The target is an RNA-binding protein from Methanobrevibacter, or possibly one domain of it: MIHNIRYRIFVYENEDETVIIDSLCNILPTAKPDKEIAEGLTGNPITIISGKITKKRESKDFVAKLLASEDLDKDKFSKDLDKKMDKNGNLFLRLSKEAALEEKLKIVDSGDSIHLKIKIAAFPAKKEIAIPIAKELFEC

The starting binder is a nanobody, numbered sequentially along its chain: QVQLQESGGGLVQAGGSLRLSCVASGRNSSIYRAVWFRQAPGKERKFVAAIVESGAMYAESVKGRFTISRDNAKNTVHLQMNSLKPEDTAVYYCHSRFGPGSPGYWGKGTQVTVSS

Predicted complex (target, then binder):
Amino acid sequence: MIHNIRYRIFVYENEDETVIIDSLCNILPTAKPDKEIAEGLTGNPITIISGKITKKRESKDFVAKLLASEDLDKDKFSKDLDKKMDKNGNLFLRLSKEAALEEKLKIVDSGDSIHLKIKIAAFPAKKEIAIPIAKELFEC
Amino acid sequence: QVQLQESGGGLVQAGGSLRLSCVASGRNSSIYRAVWFRQAPGKERKFVAAIVESGAMYAESVKGRFTISRDNAKNTVHLQMNSLKPEDTAVYYCHSRFGPGSPGYWGKGTQVTVSS
Repeated sequence: MIHNIRYRIFVYENEDETVIIDSLCNILPTAKPDKEIAEGLTGNPITIISGKITKKRESKDFVAKLLASEDLDKDKFSKDLDKKMDKNGNLFLRLSKEAALEEKLKIVDSGDSIHLKIKIAAFPAKKEIAIPIAKELFEC
Repeated sequence: QVQLQESGGGLVQAGGSLRLSCVASGRNSSIYRAVWFRQAPGKERKFVAAIVESGAMYAESVKGRFTISRDNAKNTVHLQMNSLKPEDTAVYYCHSRFGPGSPGYWGKGTQVTVSS
């Protein structure tokens, strides 16, 4: 029910890349991130960690882990699906970087986070087709 | 079965220092990754410092005052806490993982109290 999961994480100067990549690999074990240095708005360097996973087993395992999370509010998640999905059936989630240090999956709405773009396997690839699929996938 | 034990907490005056230790014991318990958290009464548990291999990361509130380190020979992680403030008063917890993909474990915590 998922084609791929794309991820992106910003690593700021006060953070450690190795610690953050370890947290990512706990969430997505097959992640092999690309690294890119960008200039922030104040001129400070920012490391961008990004990549994609495509294995169906890992996508299933990620969904299972998210559903098992004590911090998941399923009612809020279901209510927010329409707002978090684009016209092409991509679902956008943000996970807390601090919670990931505890090996917890916690969805946040804004701020510095682990960005996920989950391509729902909708045929055709449209929002109105993807929403019911996502509701079934996340048991909403 | 793996166990984590924190030690080194206690009462100290502001400006003082403490050294916390987190010792892992059990089969296949070589510390791969360790994270210190702290929880003040009535507050949420908060990140303090993390170490993975040689990489270390600190909460902004402790940067420059605290140092995390690892002693592989003793299977121990240390948190050196200098220039302590009353705001550092909390129970300090060690959370550790012993390999990629293994589960994380929590210690039982050690109390740190900083008096003014």

All structures and binding outcomes here are computed predictions, and none has been tested by experiment.

## Candidate 1

Q: The backbone of the binder's Gly104, in CDR3, hydrogen-bonds to the target's Glu103. What does G104A do?

A: Predicted affinity decreases. Alanine only grazes Glu103, and the binder's Arg97 loses its salt bridge to the target's Asp22. The added methyl group probably disturbs the loop. The starting design remains the best so far.

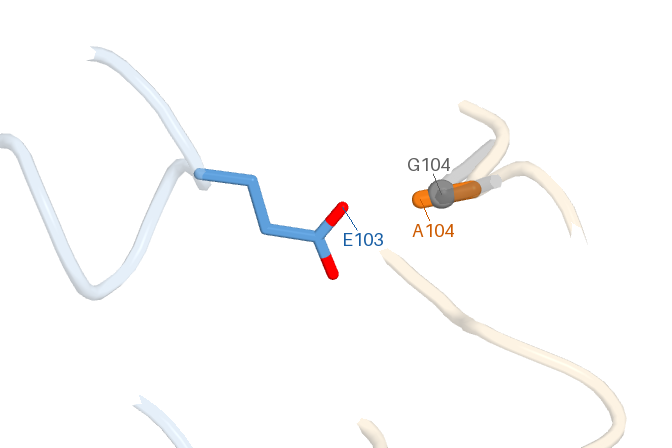
G104A near the target's Glu103, with the old side chain gray, the new one orange and target residues blue. In every panel, a dashed line is a polar contact in that particular model; a bond that most other predictions lack is treated as absent in the text.

## Candidate 2

Q: In CDR2, the binder's Ala50 rests against the target's Val19. How does A50G fare?

A: It is predicted to bind much worse, with no reliable pose, and is dropped. Losing the methyl group may leave a gap or loosen the strand.

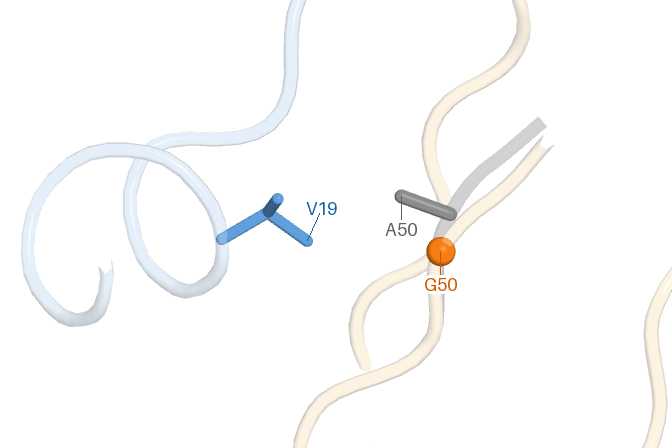
A50G near the target's Val19.

## Candidate 3

Q: The binder's Gly55, in CDR2, brushes the target's Asp16 and Val19, while Ser102 in CDR3 has no lasting contact. What follows from G55S+S102G?

A: Predicted affinity increases, and both substitutions are carried forward. Ser55 packs against the target's Thr18, Gly102 skims its Asn26 and Glu103, and the binder's Met57 gains contact with Asp16. Closer CDR2 packing may help, though neither substitution is tested alone.

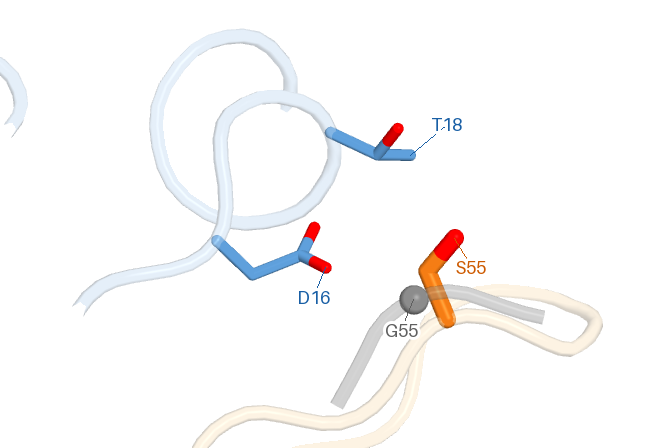
G55S with the target's Asp16 and Thr18.

## Candidate 4

Q: The binder's Arg33, in CDR1, forms salt bridges with the target's Asp22 and Glu103 and hydrogen-bonds to its Leu101 backbone. Tyr58 in CDR2 grazes the target's Asn14. What about R33F+Y58F?

A: The predicted effect is strongly negative, leaving no dependable pose, so neither is kept. A rigid ring may fit poorly at position 33, but the lost tyrosine hydroxyl could also matter.

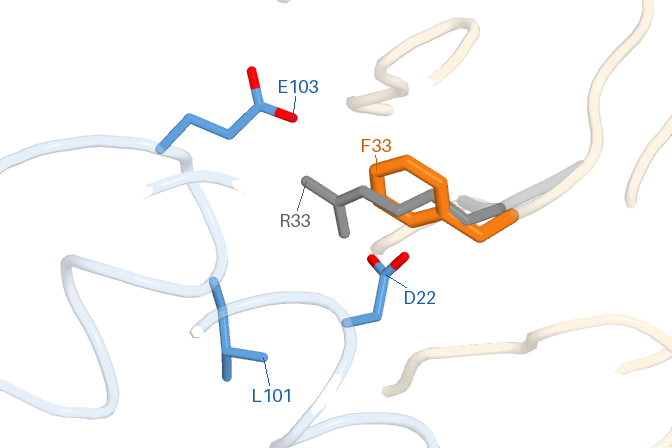
R33F overlaid on the earlier design's pose, with the target's Asp22, Leu101 and Glu103.

## Candidate 5

Q: The binder's Gly101, in CDR3, makes no stable contact with the target. What does G101R bring?

A: This candidate is predicted to bind better and becomes the best design so far. Arg101 lies against the target's Pro29, and its positive charge may suit this acidic surface. The gain comes although the binder's Tyr32 loses its hydrogen bond to the target's Asp22, and Arg33 its salt bridge to Glu103.

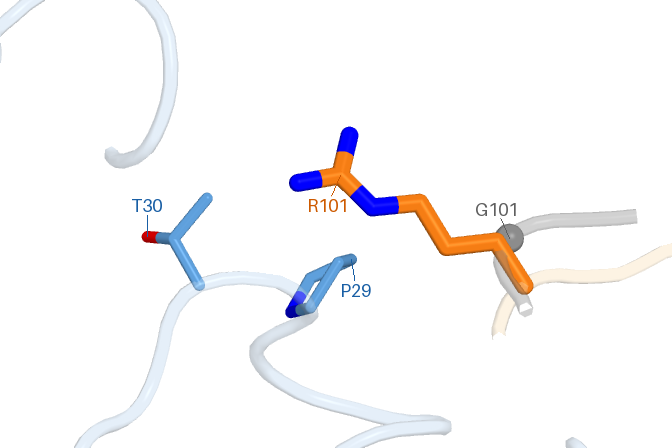
G101R with the target's Pro29 and Thr30.

## Candidate 6

Q: The binder's Ala50 still sits against the target's Val19. What happens with A50D?

A: Predicted affinity decreases sharply, no trustworthy pose emerges, and alanine stays. A charge is probably costly beside valine. Together with the glycine result, this suggests a site suited to a small nonpolar side chain.

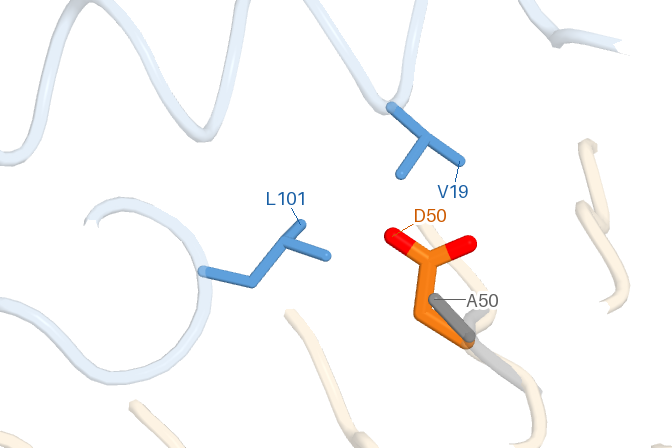
A50D superimposed on the earlier design's pose, with the target's Val19 and Leu101.

## Candidate 7

Q: The binder's Val35, in CDR1, lightly touches the target's Leu101. How does the longer side chain of V35M fare?

A: It is predicted to bind far worse, without a convincing pose, so valine is retained. Methionine may crowd the interface or the nanobody's own fold.

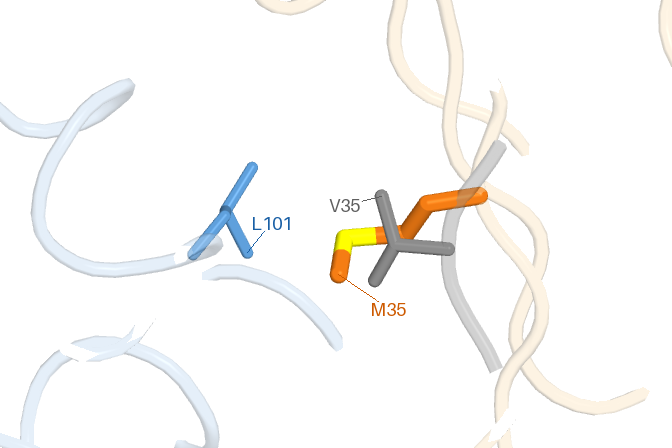
V35M beside the target's Leu101.

## Candidate 8

Q: The binder's Ser55 packs against the target's Thr18. What is the effect of S55I?

A: The predicted effect is strongly negative, and the pose becomes uncertain. Serine stays. Glycine and serine both allow a pose here, so branched isoleucine is probably too bulky for this turn.

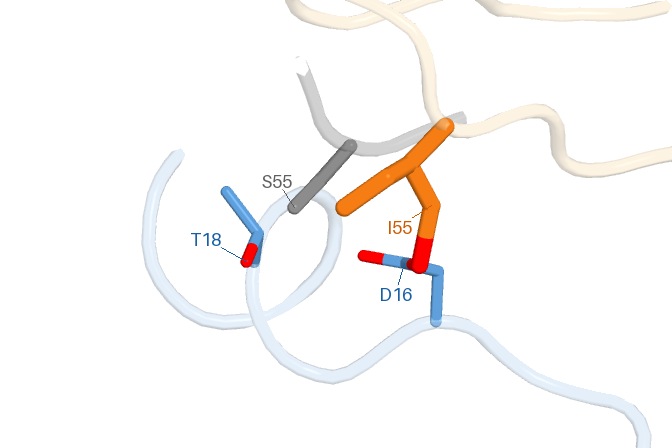
S55I with the target's Asp16 and Thr18.

## Candidate 9

Q: The binder's Arg97, in CDR3, forms salt bridges with the target's Asp22 and Glu103 and hydrogen-bonds to its Asn26. What does R97K change?

A: Predicted affinity is about the same, and arginine is kept. Lysine holds the Asn26 bond but loses the salt bridges, while the binder's His95 gains a hydrogen bond to Glu103. That bond and the retained charge may compensate.

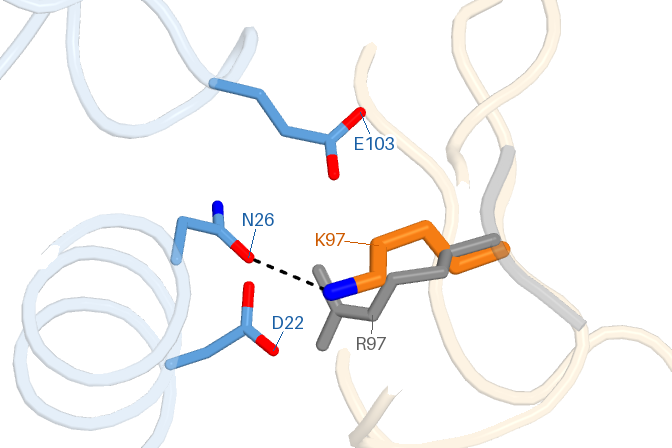
R97K with the target's Asp22, Asn26 and Glu103.

## Candidate 10

Q: The binder's Val52, in CDR2, packs against Thr18, Val19 and Asp22 on a target helix. What comes of V52L?

A: Predicted affinity increases, making this the best design so far. Leucine touches the same residues, so the contacts alone do not explain the gain. Its extra reach may give a snugger fit.

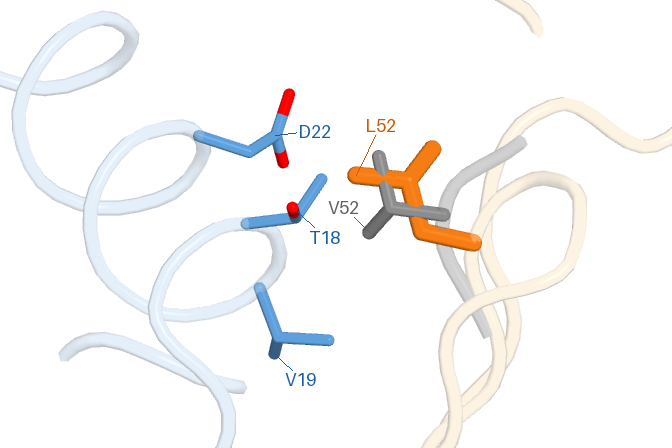
V52L with the target's Thr18, Val19 and Asp22.

## Candidate 11

Q: The binder's Arg33 now forms a salt bridge with the target's Asp22, hydrogen-bonds to Ser23 and the backbones of Val19 and Leu101, and packs against Leu101. The binder's Glu53, in CDR2, has no steady partner. What does R33M+E53G do?

A: The predicted effect is positive, and both are carried forward. Met33 only brushes Val19, Asp22 and Leu101, and Gly53 has no steady partner either. The binder's His95 gains a hydrogen bond to the target's Glu103, but Phe37 loses its packing on Leu101, and Leu52 on Val19.

These contacts hardly explain the gain. Removing a negative charge near an acidic target may help, as may avoiding a buried arginine, but the substitutions are not tested separately.

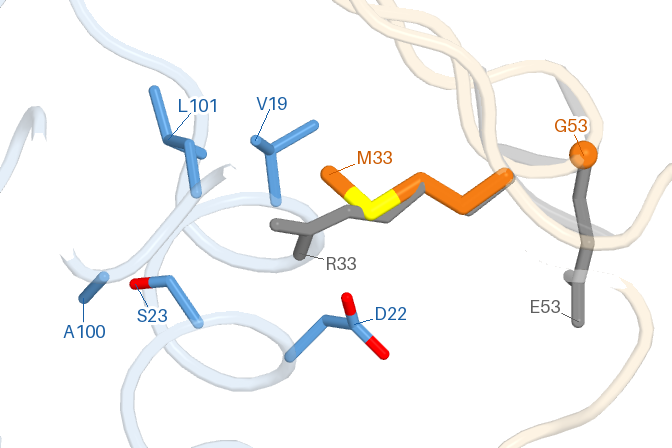
R33M+E53G with the target's Val19, Asp22, Ser23, Ala100 and Leu101.

## Candidate 12

Q: The binder's Ala56, in CDR2, just reaches the target's Asp16. How does A56E compare with the best design so far?

A: The predicted effect is neutral, and alanine stays. Glutamate also only skims Asp16, probably pointing into solvent, while the binder's Ser55 gains a hydrogen bond to that residue.

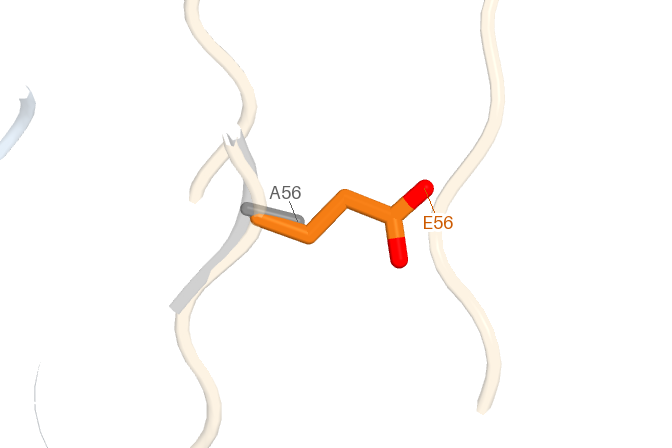
A56E, with no target residue close enough to be drawn.

## Candidate 13

Q: In the binder's CDR2, Leu52 packs against the target's Thr18 and Asp22, and Met57 against Glu15, Asp16, Val19 and Ile20. What follows from L52F+M57R?

A: Predicted affinity decreases greatly, with no reliable pose, and both are discarded. The ring may be too large, or arginine may be ill suited to Val19 and Ile20 despite the acids nearby. Either could be responsible.

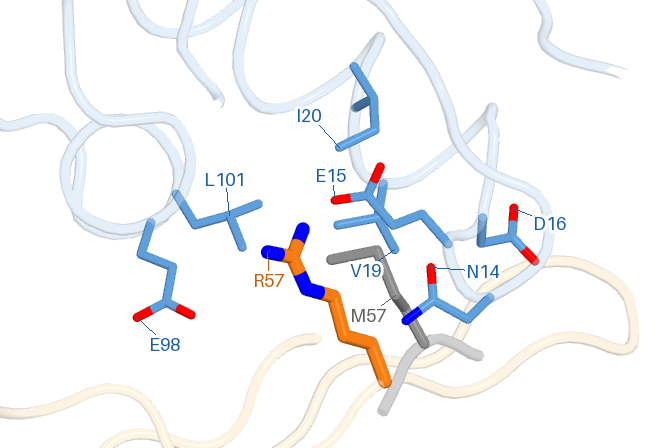
M57R with the target's Asn14, Glu15, Asp16, Val19, Ile20, Glu98 and Leu101.

## Candidate 14

Q: With the binder's Leu52 against the target's Thr18 and Asp22, what does L52T alone do?

A: It is predicted to bind much worse and finds no settled pose, so leucine remains. Threonine is close in size to the earlier valine, which suggests that polarity is the problem.

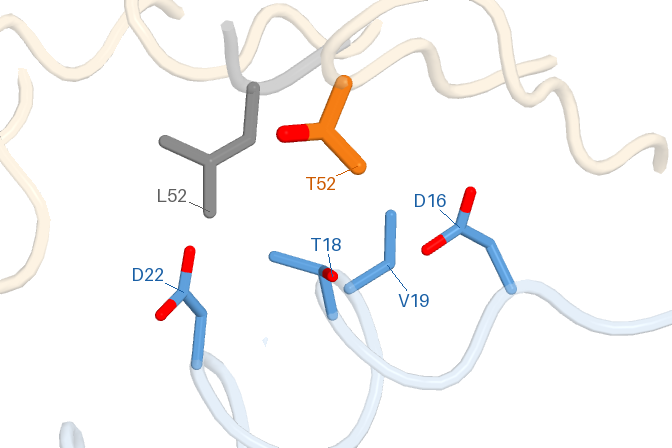
L52T with the target's Asp16, Thr18, Val19 and Asp22.

## Candidate 15

Q: The binder's Arg97 keeps its links to the target's Asp22, Asn26 and Glu103, and also packs against Glu103. How does R97H fare?

A: The predicted effect is severely negative, with no dependable pose, and arginine stays. Histidine is shorter and mostly uncharged, so it probably lacks the reach and charge that arginine and lysine share.

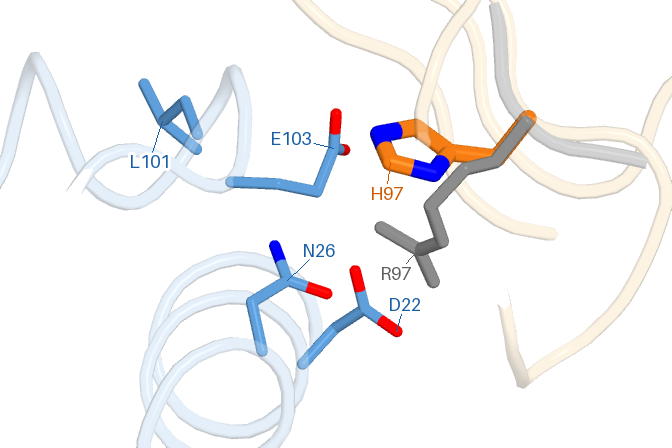
R97H laid over the earlier design's pose, with the target's Asp22, Asn26, Leu101 and Glu103.

## Candidate 16

Q: The binder's Arg101 now only grazes the target's Pro29. What happens with R101Y?

A: Predicted affinity decreases steeply, the pose is uncertain, and arginine is retained. So light a contact does not explain this. Since glycine once allowed a pose, the ring's shape may matter as well as the lost charge.

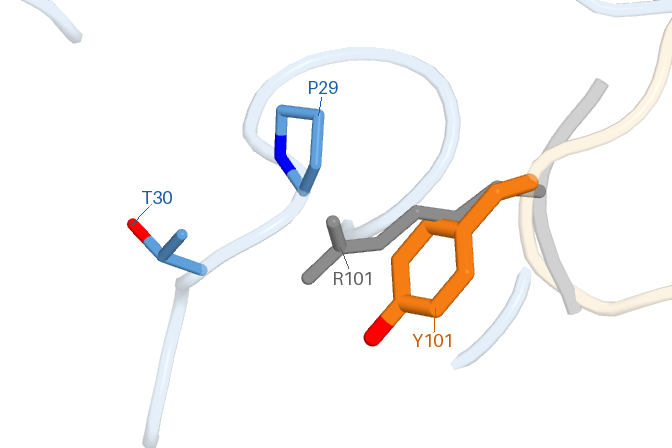
R101Y placed on the earlier design's pose, with the target's Pro29 and Thr30.

## Candidate 17

Q: The binder's Met33 brushes the target's Val19, Asp22 and Leu101, while Ser55 packs against and hydrogen-bonds to Thr18. What does restoring the original residues with M33R+S55G do?

A: This candidate is predicted to bind worse and is set aside. Arg33 regains salt bridges to Asp22 and Glu103 and its bond to the Leu101 backbone, and packing on the target's Val19 and Leu101 returns.

However, Gly55 leaves Thr18 and only grazes the target's Asp16, while the binder's His95 and Arg97 lose, respectively, a hydrogen bond and packing with Glu103. These losses may outweigh the gains, though the two substitutions' shares are unknown.

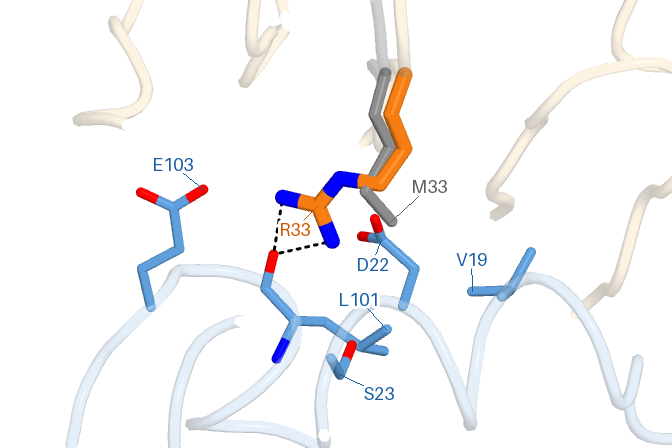
M33R with the target's Val19, Asp22, Ser23, Leu101 and Glu103.

## The resulting design

Candidate 11 is the best overall, carrying R33M+V52L+E53G+G55S+G101R+S102G. It has a confidently modelled interface and is predicted to bind far better than the start.

Its sequence is: QVQLQESGGGLVQAGGSLRLSCVASGRNSSIYMAVWFRQAPGKERKFVAAILGSSAMYAESVKGRFTISRDNAKNTVHLQMNSLKPEDTAVYYCHSRFGPRGPGYWGKGTQVTVSS

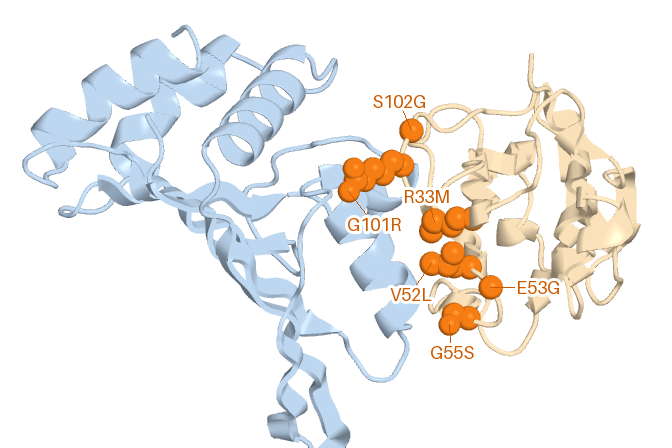
The whole final complex, with the target pale blue, the binder pale orange and side chains that differ from the start as orange spheres.

## What this target wants

Against the target's stretch from Glu15 to Asp22, the predictions favor a closely fitted CDR2: alanine at 50, leucine at 52, a small serine at 55 and methionine at 57. For the target's Asp22, Asn26 and Glu103, they favor a long, positive side chain at binder position 97, supported by His95 and Gly104. Arginine is also favored at 101, whereas the salt bridges of Arg33 appear dispensable.

The binder's framework, never varied here, completes the modelled interface. Phe47 meets the target's Glu98 and Leu101, Phe37 and Trp106 pack against Glu102, Arg45 forms a salt bridge with it, and Glu60 hydrogen-bonds to Asn14.

The predictions argue against glycine or aspartate at binder position 50, threonine at 52, extra bulk at 35 or 104, isoleucine at 55, histidine at 97 and tyrosine at 101. Overall, they favor snug packing and well-placed positive charge over simply adding salt bridges.